Editing a nanobody against a Pseudothermotoga DUF2344 protein

The target, a DUF2344 domain-containing protein from Pseudothermotoga (possibly just one domain of it): MFAIVRYKKYGLIRFLSAIETSNAIERNLRRSGLPLIMTEGFHQKVKVSYLDPVPTGVINLALYVRIAFKNKVEALNKLKRTSLCGLYPVKLWWTEMNMNRLVTSYEFRLIIPKSSVDISRYDEEKPLEVPEKRKYGLVKDFFHQVSFDFKGDFAVIKYLQPKDKMVHAKYLYESILNRRDGFLLIECTEAFCNERPLSEILEESSWDTEC

The starting nanobody: DVQLVESGGGLVQAGGSLRLSCAASGFTFSNYTMYWGRQAPGKGREWVSGISPNSGETAYASSVKGRFTISRDNAKNTLYLQMNNLKPEDTALYYCVKEDSIDDEDYDHPIPIFYWGQGTQVTVSS

Here is the predicted structure of the unmutated complex.
Amino acid sequence: MFAIVRYKKYGLIRFLSAIETSNAIERNLRRSGLPLIMTEGFHQKVKVSYLDPVPTGVINLALYVRIAFKNKVEALNKLKRTSLCGLYPVKLWWTEMNMNRLVTSYEFRLIIPKSSVDISRYDEEKPLEVPEKRKYGLVKDFFHQVSFDFKGDFAVIKYLQPKDKMVHAKYLYESILNRRDGFLLIECTEAFCNERPLSEILEESSWDTEC
Amino acid sequence: DVQLVESGGGLVQAGGSLRLSCAASGFTFSNYTMYWGRQAPGKGREWVSGISPNSGETAYASSVKGRFTISRDNAKNTLYLQMNNLKPEDTALYYCVKEDSIDDEDYDHPIPIFYWGQGTQVTVSS
């Protein structure tokens, strides 16, 4: 049987590579004492699968992991006790769902000093060309539902990217930068199945949930 | 007000070493994760290294791992970066960075924010 666990990857741990992150999660699983299904072969590994990775340094609040279990147990608290600081399991759903077949886009949040941007320069109709990746279109084809908010001295820019149209966030923010002295932080905040959050679909379709 | 004052930059030959310092004030230094960032000429800002409040965890960009060492002295409110085996591509304005957060009632996790100092110039000649 399967469970999907939502991890958050933040703080200093956000700088682990995708491979280092998966190794850290596997160690968390092995140390938990949970009834895990292992892969075949001599060097057995925990049987897990992941959504698309985010770039190193991006905070991932939506790091979903699909885990094969021998049987249902109370698992989330054991995972929490053996987790690394900055790589923390926040919720678990018991489900047979394969999230990789469902997810179509990812939601992001870009944080930048308010003084570094002029949002009046944003133009969703601007041409966007990435020849080396054979991607062409308008800004709005790659960045969906772009919204701007201000929190204290910072701008918070939210957007969706289709998984088959992911391009560097610079193609969104460079046209609105007044100065290059601002720090840019990016967070992945959710995965989407068409227009619905994956977490919402998991709540509806799972036969049990742990918080 | 948060103040971050970097020092220790300069001109150095390739293969040389420098130690950067950051004097911090206006907050409880020992409670916060601290970072070094840099900006090379004509490029955007990039992350270099980070250190937890108790120095228990450190992280490095792959381009500097094994050459740079981040440290802190919480009694002196000071952040350090020891840079060894410097390369011309390390030429940049180096910044001390404080991590903070803003509560956002629409999310389960606070919005991270960062405060940057004025920077100290490091120039590595070939």
């Amino acid at each position: 049987m399967f469970a999907i666990v939502r991890y958050k990857k933040y703080g200093l741990i956000r700088f682990l590579s995708a491979i280092e992150t998966s190794n850290a999660i596997e160690r968390n699983l092995r140390r938990s004492g949970l009834p895990l299904i292992m892969t075949e072969g001599f060097h057995q590994k925990v049987k897990v699968s992941y959504l698309d990775p985010v770039p190193t340094g991006v905070i991932n609040l939506a790091l979903y992991v699909r885990i094969a279990f021998k049987n249902k147990v109370e698992a989330l608290n054991k995972l929490k006790r053996t987790s690394l600081c900055g790589l923390y399991p926040v919720k678990l759903w018991w489900t047979e769902m394969n999230m990789n077949r469902l997810v179509t886009s990812y939601e992001f949040r870009l944080i930048i000093p308010k003084s570094s941007v002029d949002i009046s320069r944003y133009d969703e109709e601007k041409p966007l060309e990435v020849p080396e990746k054979r991607k062409y279109g308008l800004v709005k084809d790659f960045f969906h539902q772009v919204s701007f908010d201000f929190k204290g001295d910072f701008a918070v820019i939210k957007y969706l990217q289709p998984k088959d149209k992911m391009v560097h966030a610079k193609y969104l923010y460079e046209s609105i930068l007044n100065r290059r002295d601002g720090f840019l932080l990016i967070e992945c905040t959710e995965a989407f199945c068409n227009e619905r959050p994956l977490s919402e679909i998991l709540e509806e379709s799972s036969w049990d949930t742990e918080c | 007000d948060v103040q971050l004052v970097e020092s220790g930059g300069g001109l150095v030959q390739a293969g040389g070493s420098l130690r950067l310092s950051c004097a911090a004030s206006g907050f409880t230094f020992s409670n916060y994760t601290m970072y070094w960032g840099r900006q090379a000429p004509g490029k955007g800002r990039e992350w270099v290294s980070g250190i937890s409040p108790n120095s228990g965890e450190t992280a490095y960009a792959s381009s500097v791992k094994g050459r740079f060492t981040i440290s802190r002295d919480n009694a002196k409110n000071t952040l350090y970066l020891q840079m060894n085996n410097l390369k011309p591509e390390d030429t940049a304005l180096y910044y001390c960075v404080k991590e903070d957060s803003i509560d956002d009632e629409d999310y389960d996790h606070p919005i991270p924010i960062f405060y940057w100092g004025q920077g100290t110039q490091v120039t590595v000649s070939s």

The site mixed exposed hydrophobic side chains with charged ones. The nanobody's CDR1 and CDR2 loops met target Leu12, Arg14 and Phe15. Its long CDR3 reached across target Ile59, Leu61, Arg109, Ile111, Lys151 and Leu185, and joined the framework in covering target Phe183. Numbering is sequential along each chain and follows no antibody scheme.

Nothing was measured in a lab, so every structure and outcome here is a computed prediction. Each round was built on, and compared with, the best design so far, called the reference.

Round 1. The edit was proline 110 to isoleucine, in CDR3, where the proline only grazed target Glu187. It was expected to hurt and was dropped. The variant could not be placed reliably on the target. With so little contact at stake, the proline may have mattered more for shaping the loop.

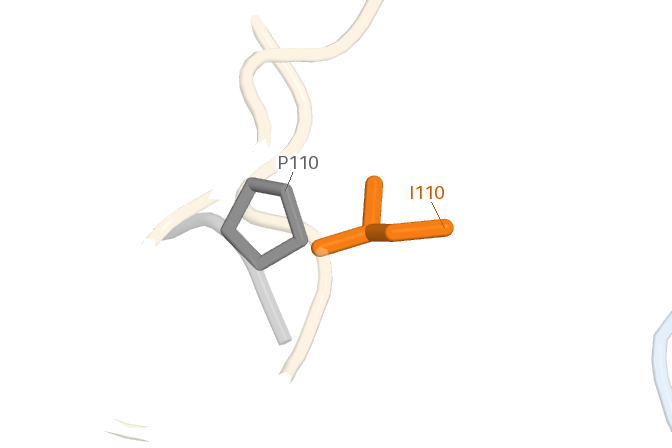
Proline 110 to isoleucine, with the old side chain gray and the new one orange; target residues, blue in these close-ups, were too distant to draw. The close-ups each come from a single predicted structure, whose polar contacts are dashed; the discussion ignores those that don't recur across predictions.

Round 2. CDR2 took isoleucine 51 to phenylalanine, serine 52 to valine and alanine 59 to tyrosine, while CDR3 took glutamate 99 to tyrosine. The isoleucine and serine had brushed target Leu12, the alanine had rested on target Leu12 and Phe15, and the glutamate had formed a salt bridge with target Arg14. This was a poorer predicted binder and was set aside. No convincing complex emerged, perhaps because tyrosine could not replace the charge pair, or because CDR2 became crowded.

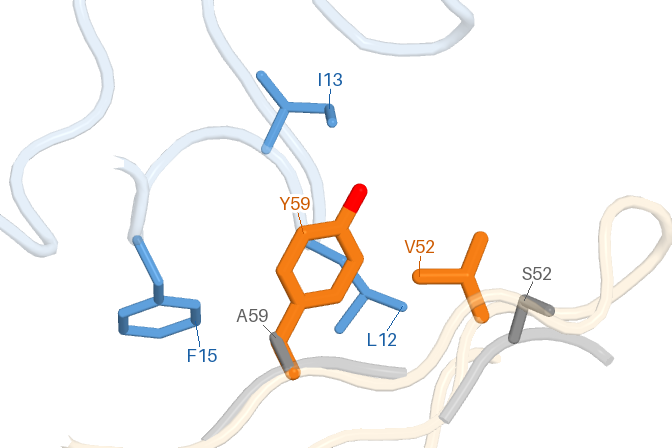
Alanine 59 to tyrosine and serine 52 to valine, overlaid on the reference pose near target Leu12, Ile13 and Phe15.

Round 3. Glycine 50 to isoleucine added a side chain where CDR2 scarcely reached target Leu12. The edit was expected to hurt, so the starting design stayed the reference. The variant's placement was uncertain, leaving no contacts to explain why.

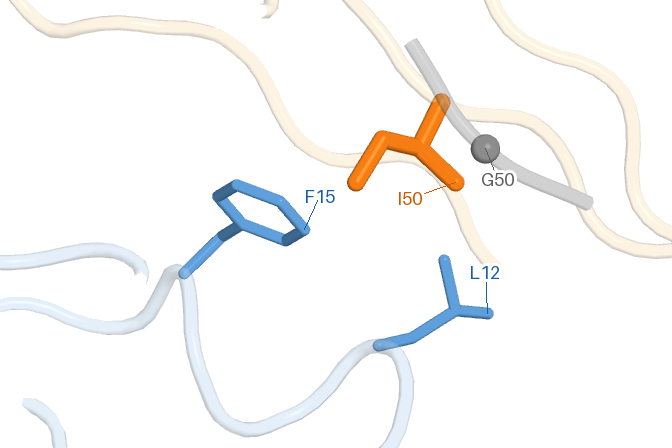
Glycine 50 to isoleucine beside target Leu12 and Phe15.

Round 4. Glycine 50 to isoleucine returned, with tyrosine 35 to isoleucine in CDR1, and tyrosine 107 to phenylalanine and phenylalanine 114 to tryptophan in CDR3. Binder Tyr35 had touched target Leu12, Arg14 and Phe15, hydrogen bonding to the arginine. Binder Tyr107 had lain against target Arg109 and hydrogen bonded to target Lys158, while binder Phe114 had covered target Phe183 and Leu185. The result was a far better predicted binder and became the reference. The nanobody shifted: its Ile35 and Trp114 met target Phe183, its Ile50 met target Leu12 and Phe15, and its Phe107 lay on target Arg109, Ile111 and Val156. Its Gly42 backbone also gained a hydrogen bond to target Arg180. Trading hydroxyl groups for nonpolar packing plausibly suited these greasy patches, though no single edit could be credited.

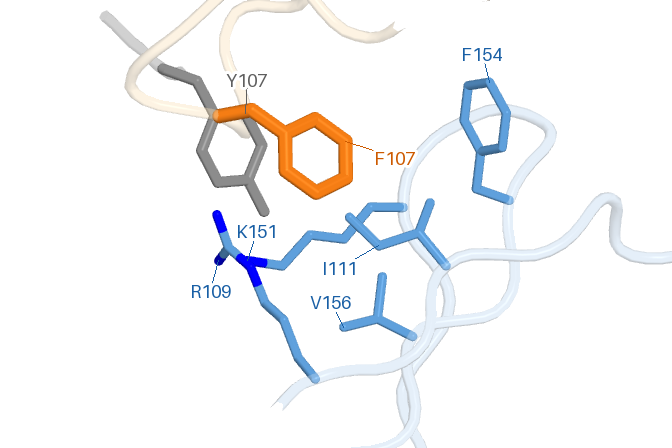
Tyrosine 107 to phenylalanine near target Arg109, Ile111 and Val156, with the old binder overlaid on the new pose.

Round 5. The edits were alanine 59 to tryptophan in CDR2, plus aspartate 106 to tyrosine, phenylalanine 107 to glutamate and tryptophan 114 to tyrosine in CDR3. On the target, the alanine had skimmed Phe15, the aspartate had touched Lys151, the phenylalanine had covered Arg109, Ile111 and Val156, and the tryptophan had met Phe183. Together they were expected to hurt greatly, and none was kept. Binder Trp59 packed against target Phe15 and binder Tyr114 hydrogen bonded to target Arg14, but binder Glu107 retained only target Arg109. Lost hydrophobic cover there may have contributed, as may the loss of framework hydrogen bonds to target Arg180.

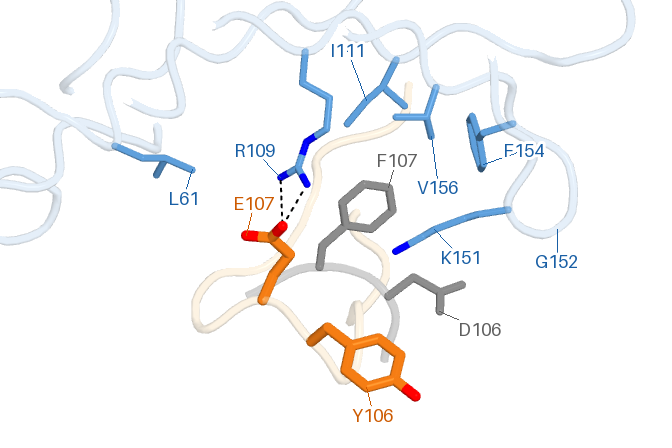
Phenylalanine 107 to glutamate and aspartate 106 to tyrosine near target Arg109, Ile111, Lys151 and Val156.

Round 6. Serine 52 to methionine lengthened a CDR2 residue at the edge of target Leu12. Predicted binding was about unchanged, and the reference stood. The methionine reached that leucine, but binder Glu57 let go of it, so contact may simply have been redistributed.

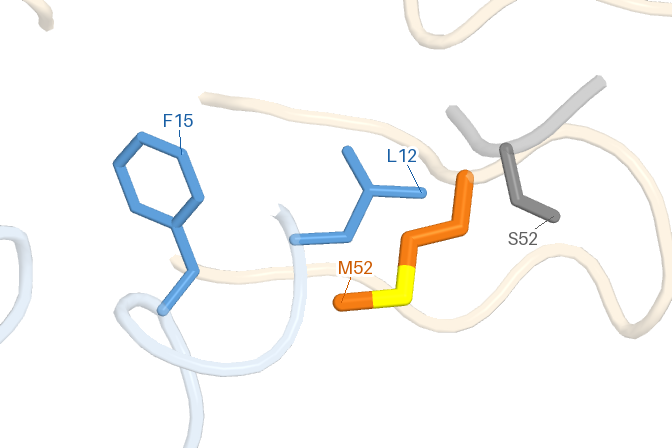
Serine 52 to methionine beside target Leu12 and Phe15.

Round 7. Glutamate 57 to isoleucine in CDR2 came with phenylalanine 107 to aspartate, histidine 109 to leucine and tryptophan 114 to phenylalanine in CDR3. The glutamate had touched target Leu12, and the histidine had met target Leu61 and hydrogen bonded to target Glu187. The other two had covered the patches around target Ile111 and Phe183. A far poorer predicted binder resulted and was discarded. It had no dependable pose. Placing a charge against a hydrophobic patch and removing the histidine's hydrogen bond were both plausible costs.

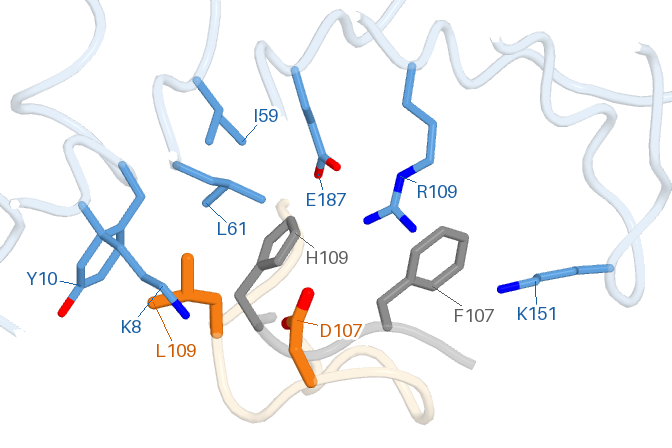
Histidine 109 to leucine and phenylalanine 107 to aspartate near target Leu61, Arg109 and Glu187.

Round 8. This round combined isoleucine 50 to tyrosine, histidine 109 to lysine, proline 112 to tyrosine and tryptophan 114 to isoleucine. On the target, the isoleucine had contacted Leu12 and Phe15, the histidine Leu61 and Glu187, the CDR3 proline Leu185, and the tryptophan Phe183. The set was expected to hurt badly and was not retained. With several patches disturbed and no trustworthy pose, the cause could not be isolated.

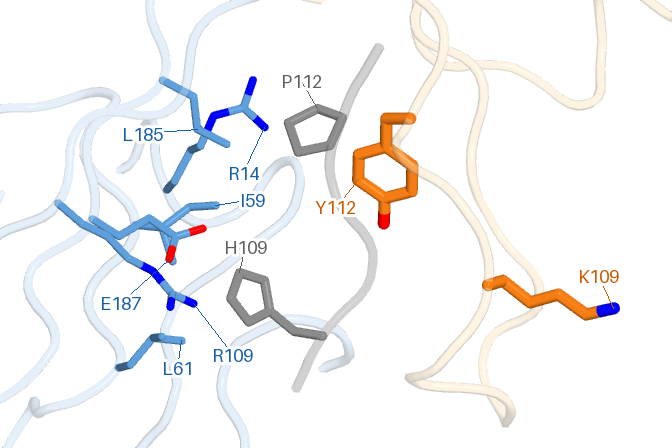
Proline 112 to tyrosine and histidine 109 to lysine, overlaid on the reference pose near target Leu61, Leu185 and Glu187.

Round 9. Isoleucine 35 to leucine and alanine 59 to phenylalanine joined two CDR3 edits, aspartate 108 to alanine and proline 112 to arginine. The isoleucine and proline had sat against target Phe183 and Leu185 respectively, while the alanine and aspartate had only grazed target Phe15 and Lys8. The variant was a much poorer predicted binder, and the reference held. Its position on the target was unresolved. A long, charged arginine facing a leucine was one possible culprit.

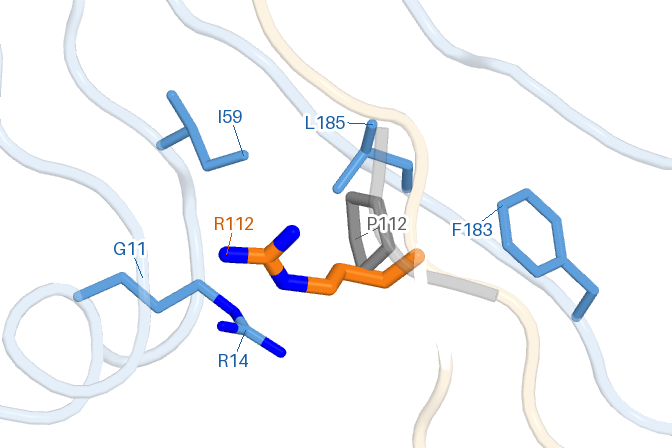
Proline 112 to arginine near target Arg14, Ile59, Phe183 and Leu185.

Round 10. Aspartate 108 to leucine changed the CDR3 residue that lightly touched target Lys8. This was expected to hurt and was left behind. The leucine hydrogen bonded to that lysine through its backbone, but its side chain found no partner, suggesting an exposed position better suited to a polar residue.

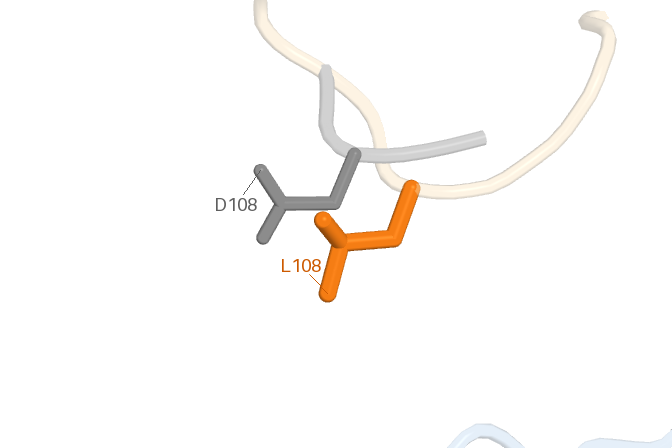
Aspartate 108 to leucine, with no target residue near enough to draw.

Round 11. Proline 112 to phenylalanine replaced the CDR3 residue resting on target Leu185. It gave a far poorer predicted binder, so the proline stayed. The phenylalanine met target Ile59 and made a backbone hydrogen bond to target Glu187, and binder Asp104 gained salt bridges. However, the nanobody shifted, parting its Ile35 from target Phe183 and its Gly42 from target Arg180. The compact, rigid proline probably helped keep those contacts aligned.

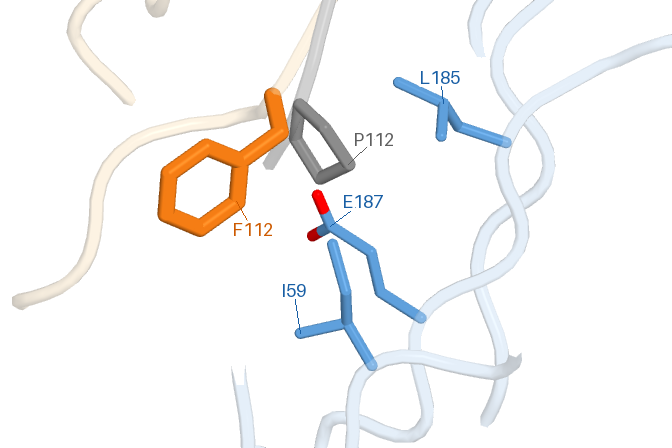
Proline 112 to phenylalanine near target Ile59, Leu185 and Glu187, with the old binder overlaid on the new pose.

Round 12. Histidine 109 to tyrosine altered the CDR3 ring that touched target Leu61 and hydrogen bonded to target Glu187. The edit was expected to help, and this variant became the reference. Tyrosine kept both interactions and added packing against target Tyr10, Ile59 and Glu187. Its larger ring likely filled the patch more fully while still offering the glutamate a hydrogen bond donor.

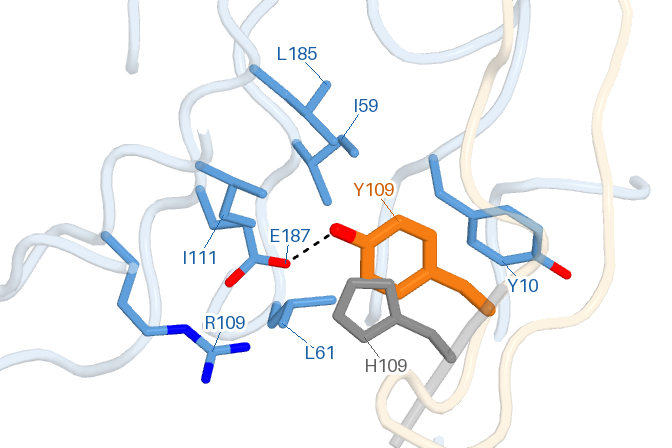
Histidine 109 to tyrosine among target Tyr10, Ile59, Leu61 and Glu187.

Round 13. Isoleucine 50 to glycine removed the CDR2 side chain lying on target Leu12 and Phe15. It was expected to make little difference, and the isoleucine was retained. Glycine hardly reached the leucine, but binder Thr33 now touched it and binder Glu57 met target Ile13, which may have compensated.

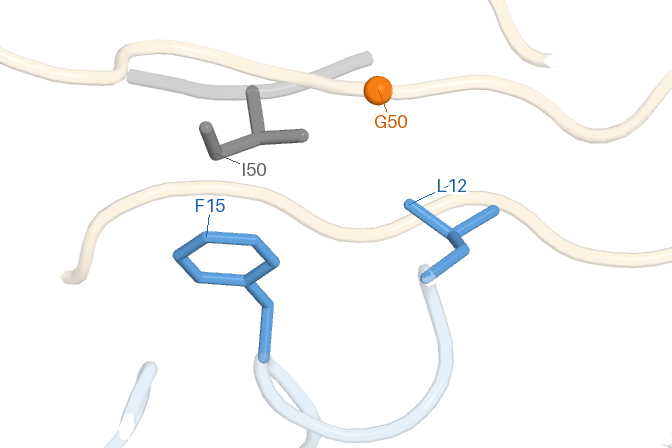
Isoleucine 50 to glycine beside target Leu12 and Phe15.

Round 14. Glutamate 57 to isoleucine was tried alone, at a CDR2 position that by now had no steady target contact. This made a better predicted binder and the new reference. The isoleucine settled on target Leu12 and Leu16, while binder Thr33 and Ser52 also closed onto target Leu12. A branched hydrocarbon presumably suited the leucines better than a carboxylate did. In round 7, its companion edits may have masked that benefit.

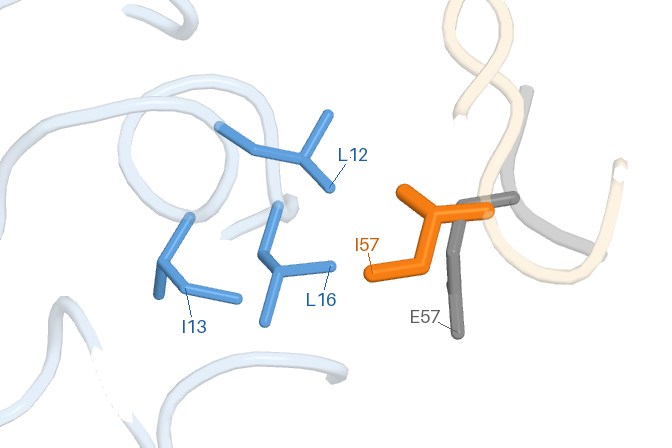
Glutamate 57 to isoleucine beside target Leu12, Ile13 and Leu16.

Round 15. CDR2 received isoleucine 50 to tyrosine, serine 52 to leucine and isoleucine 57 to glutamine, and CDR3 received proline 112 to isoleucine. Between them, the CDR2 residues had covered target Phe15, Leu12 and Leu16, while the proline had met target Leu185. These edits were expected to hurt severely and were dropped. No clear pose was found, but losing both the proline and the hydrophobic residue at 57 was a likely burden, given rounds 11 and 14.

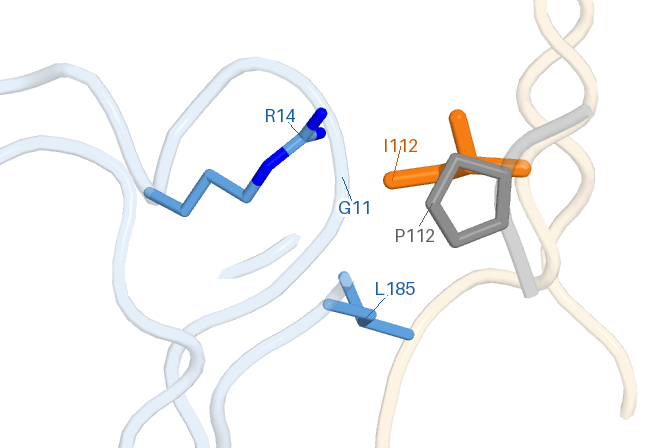
Proline 112 to isoleucine, overlaid on the reference pose near target Gly11, Arg14 and Leu185.

Round 16. The edits were serine 52 to arginine, glutamate 99 to tyrosine, aspartate 108 to proline and tyrosine 109 to arginine. On the target, the serine had touched Leu12, the glutamate had paired with Arg14, the aspartate's backbone had hydrogen bonded to Lys8, and the tyrosine had contacted Tyr10, Ile59, Leu61 and Glu187. The outcome was a far poorer predicted binder, which was not kept. It could not be positioned with confidence. Removing the salt bridge and bringing arginines to largely nonpolar patches could each have contributed.

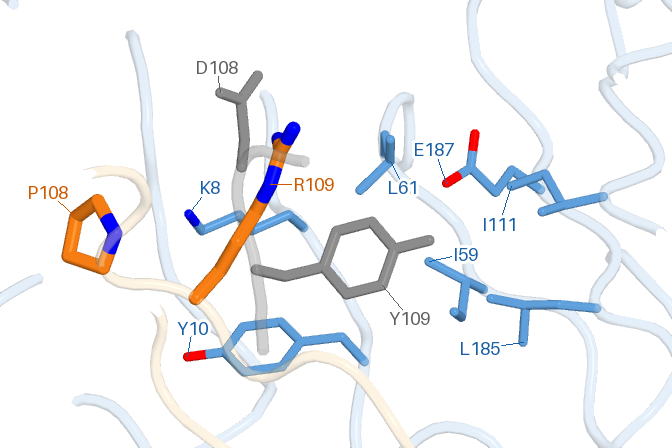
Tyrosine 109 to arginine and aspartate 108 to proline, overlaid on the reference pose near target Lys8, Tyr10, Leu61 and Glu187.

The best design overall came from round 14: DVQLVESGGGLVQAGGSLRLSCAASGFTFSNYTMIWGRQAPGKGREWVSIISPNSGITAYASSVKGRFTISRDNAKNTLYLQMNNLKPEDTALYYCVKEDSIDDEDFDYPIPIWYWGQGTQVTVSS

It differed from the start by carrying Ile35, Ile50, Ile57, Phe107, Tyr109 and Trp114, and was a far better predicted binder, with a confidently modelled interface.

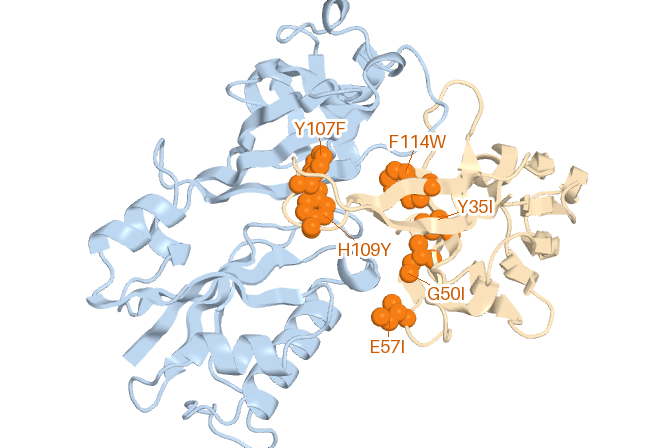
The final complex, with the target pale blue, the binder pale orange and side chains that differ from the start as orange spheres.

Against this target, the predictions favored hydrophobic cover with a few well-placed polar partners. Single edits supported a hydrogen-bonding aromatic, tyrosine, at binder position 109 for target Tyr10, Ile59, Leu61 and Glu187, an aliphatic residue at binder position 57 for target Leu12 and Leu16, and proline at binder position 112 over target Leu185. Binder Ile35 and Trp114 on target Phe183, and binder Phe107 on target Ile111, were supported only as a group, and their companion Ile50 later appeared dispensable. The best model also held a salt bridge from binder Glu99 to target Arg14, and framework contacts along target Arg180 to Phe183.

On the binder, the predictions argued against replacing Pro110 or Pro112, or putting leucine in place of Asp108. Less directly, since these came in combined edits, they disfavored charged residues at 107 and 109, tyrosine at 50 and the loss of Glu99.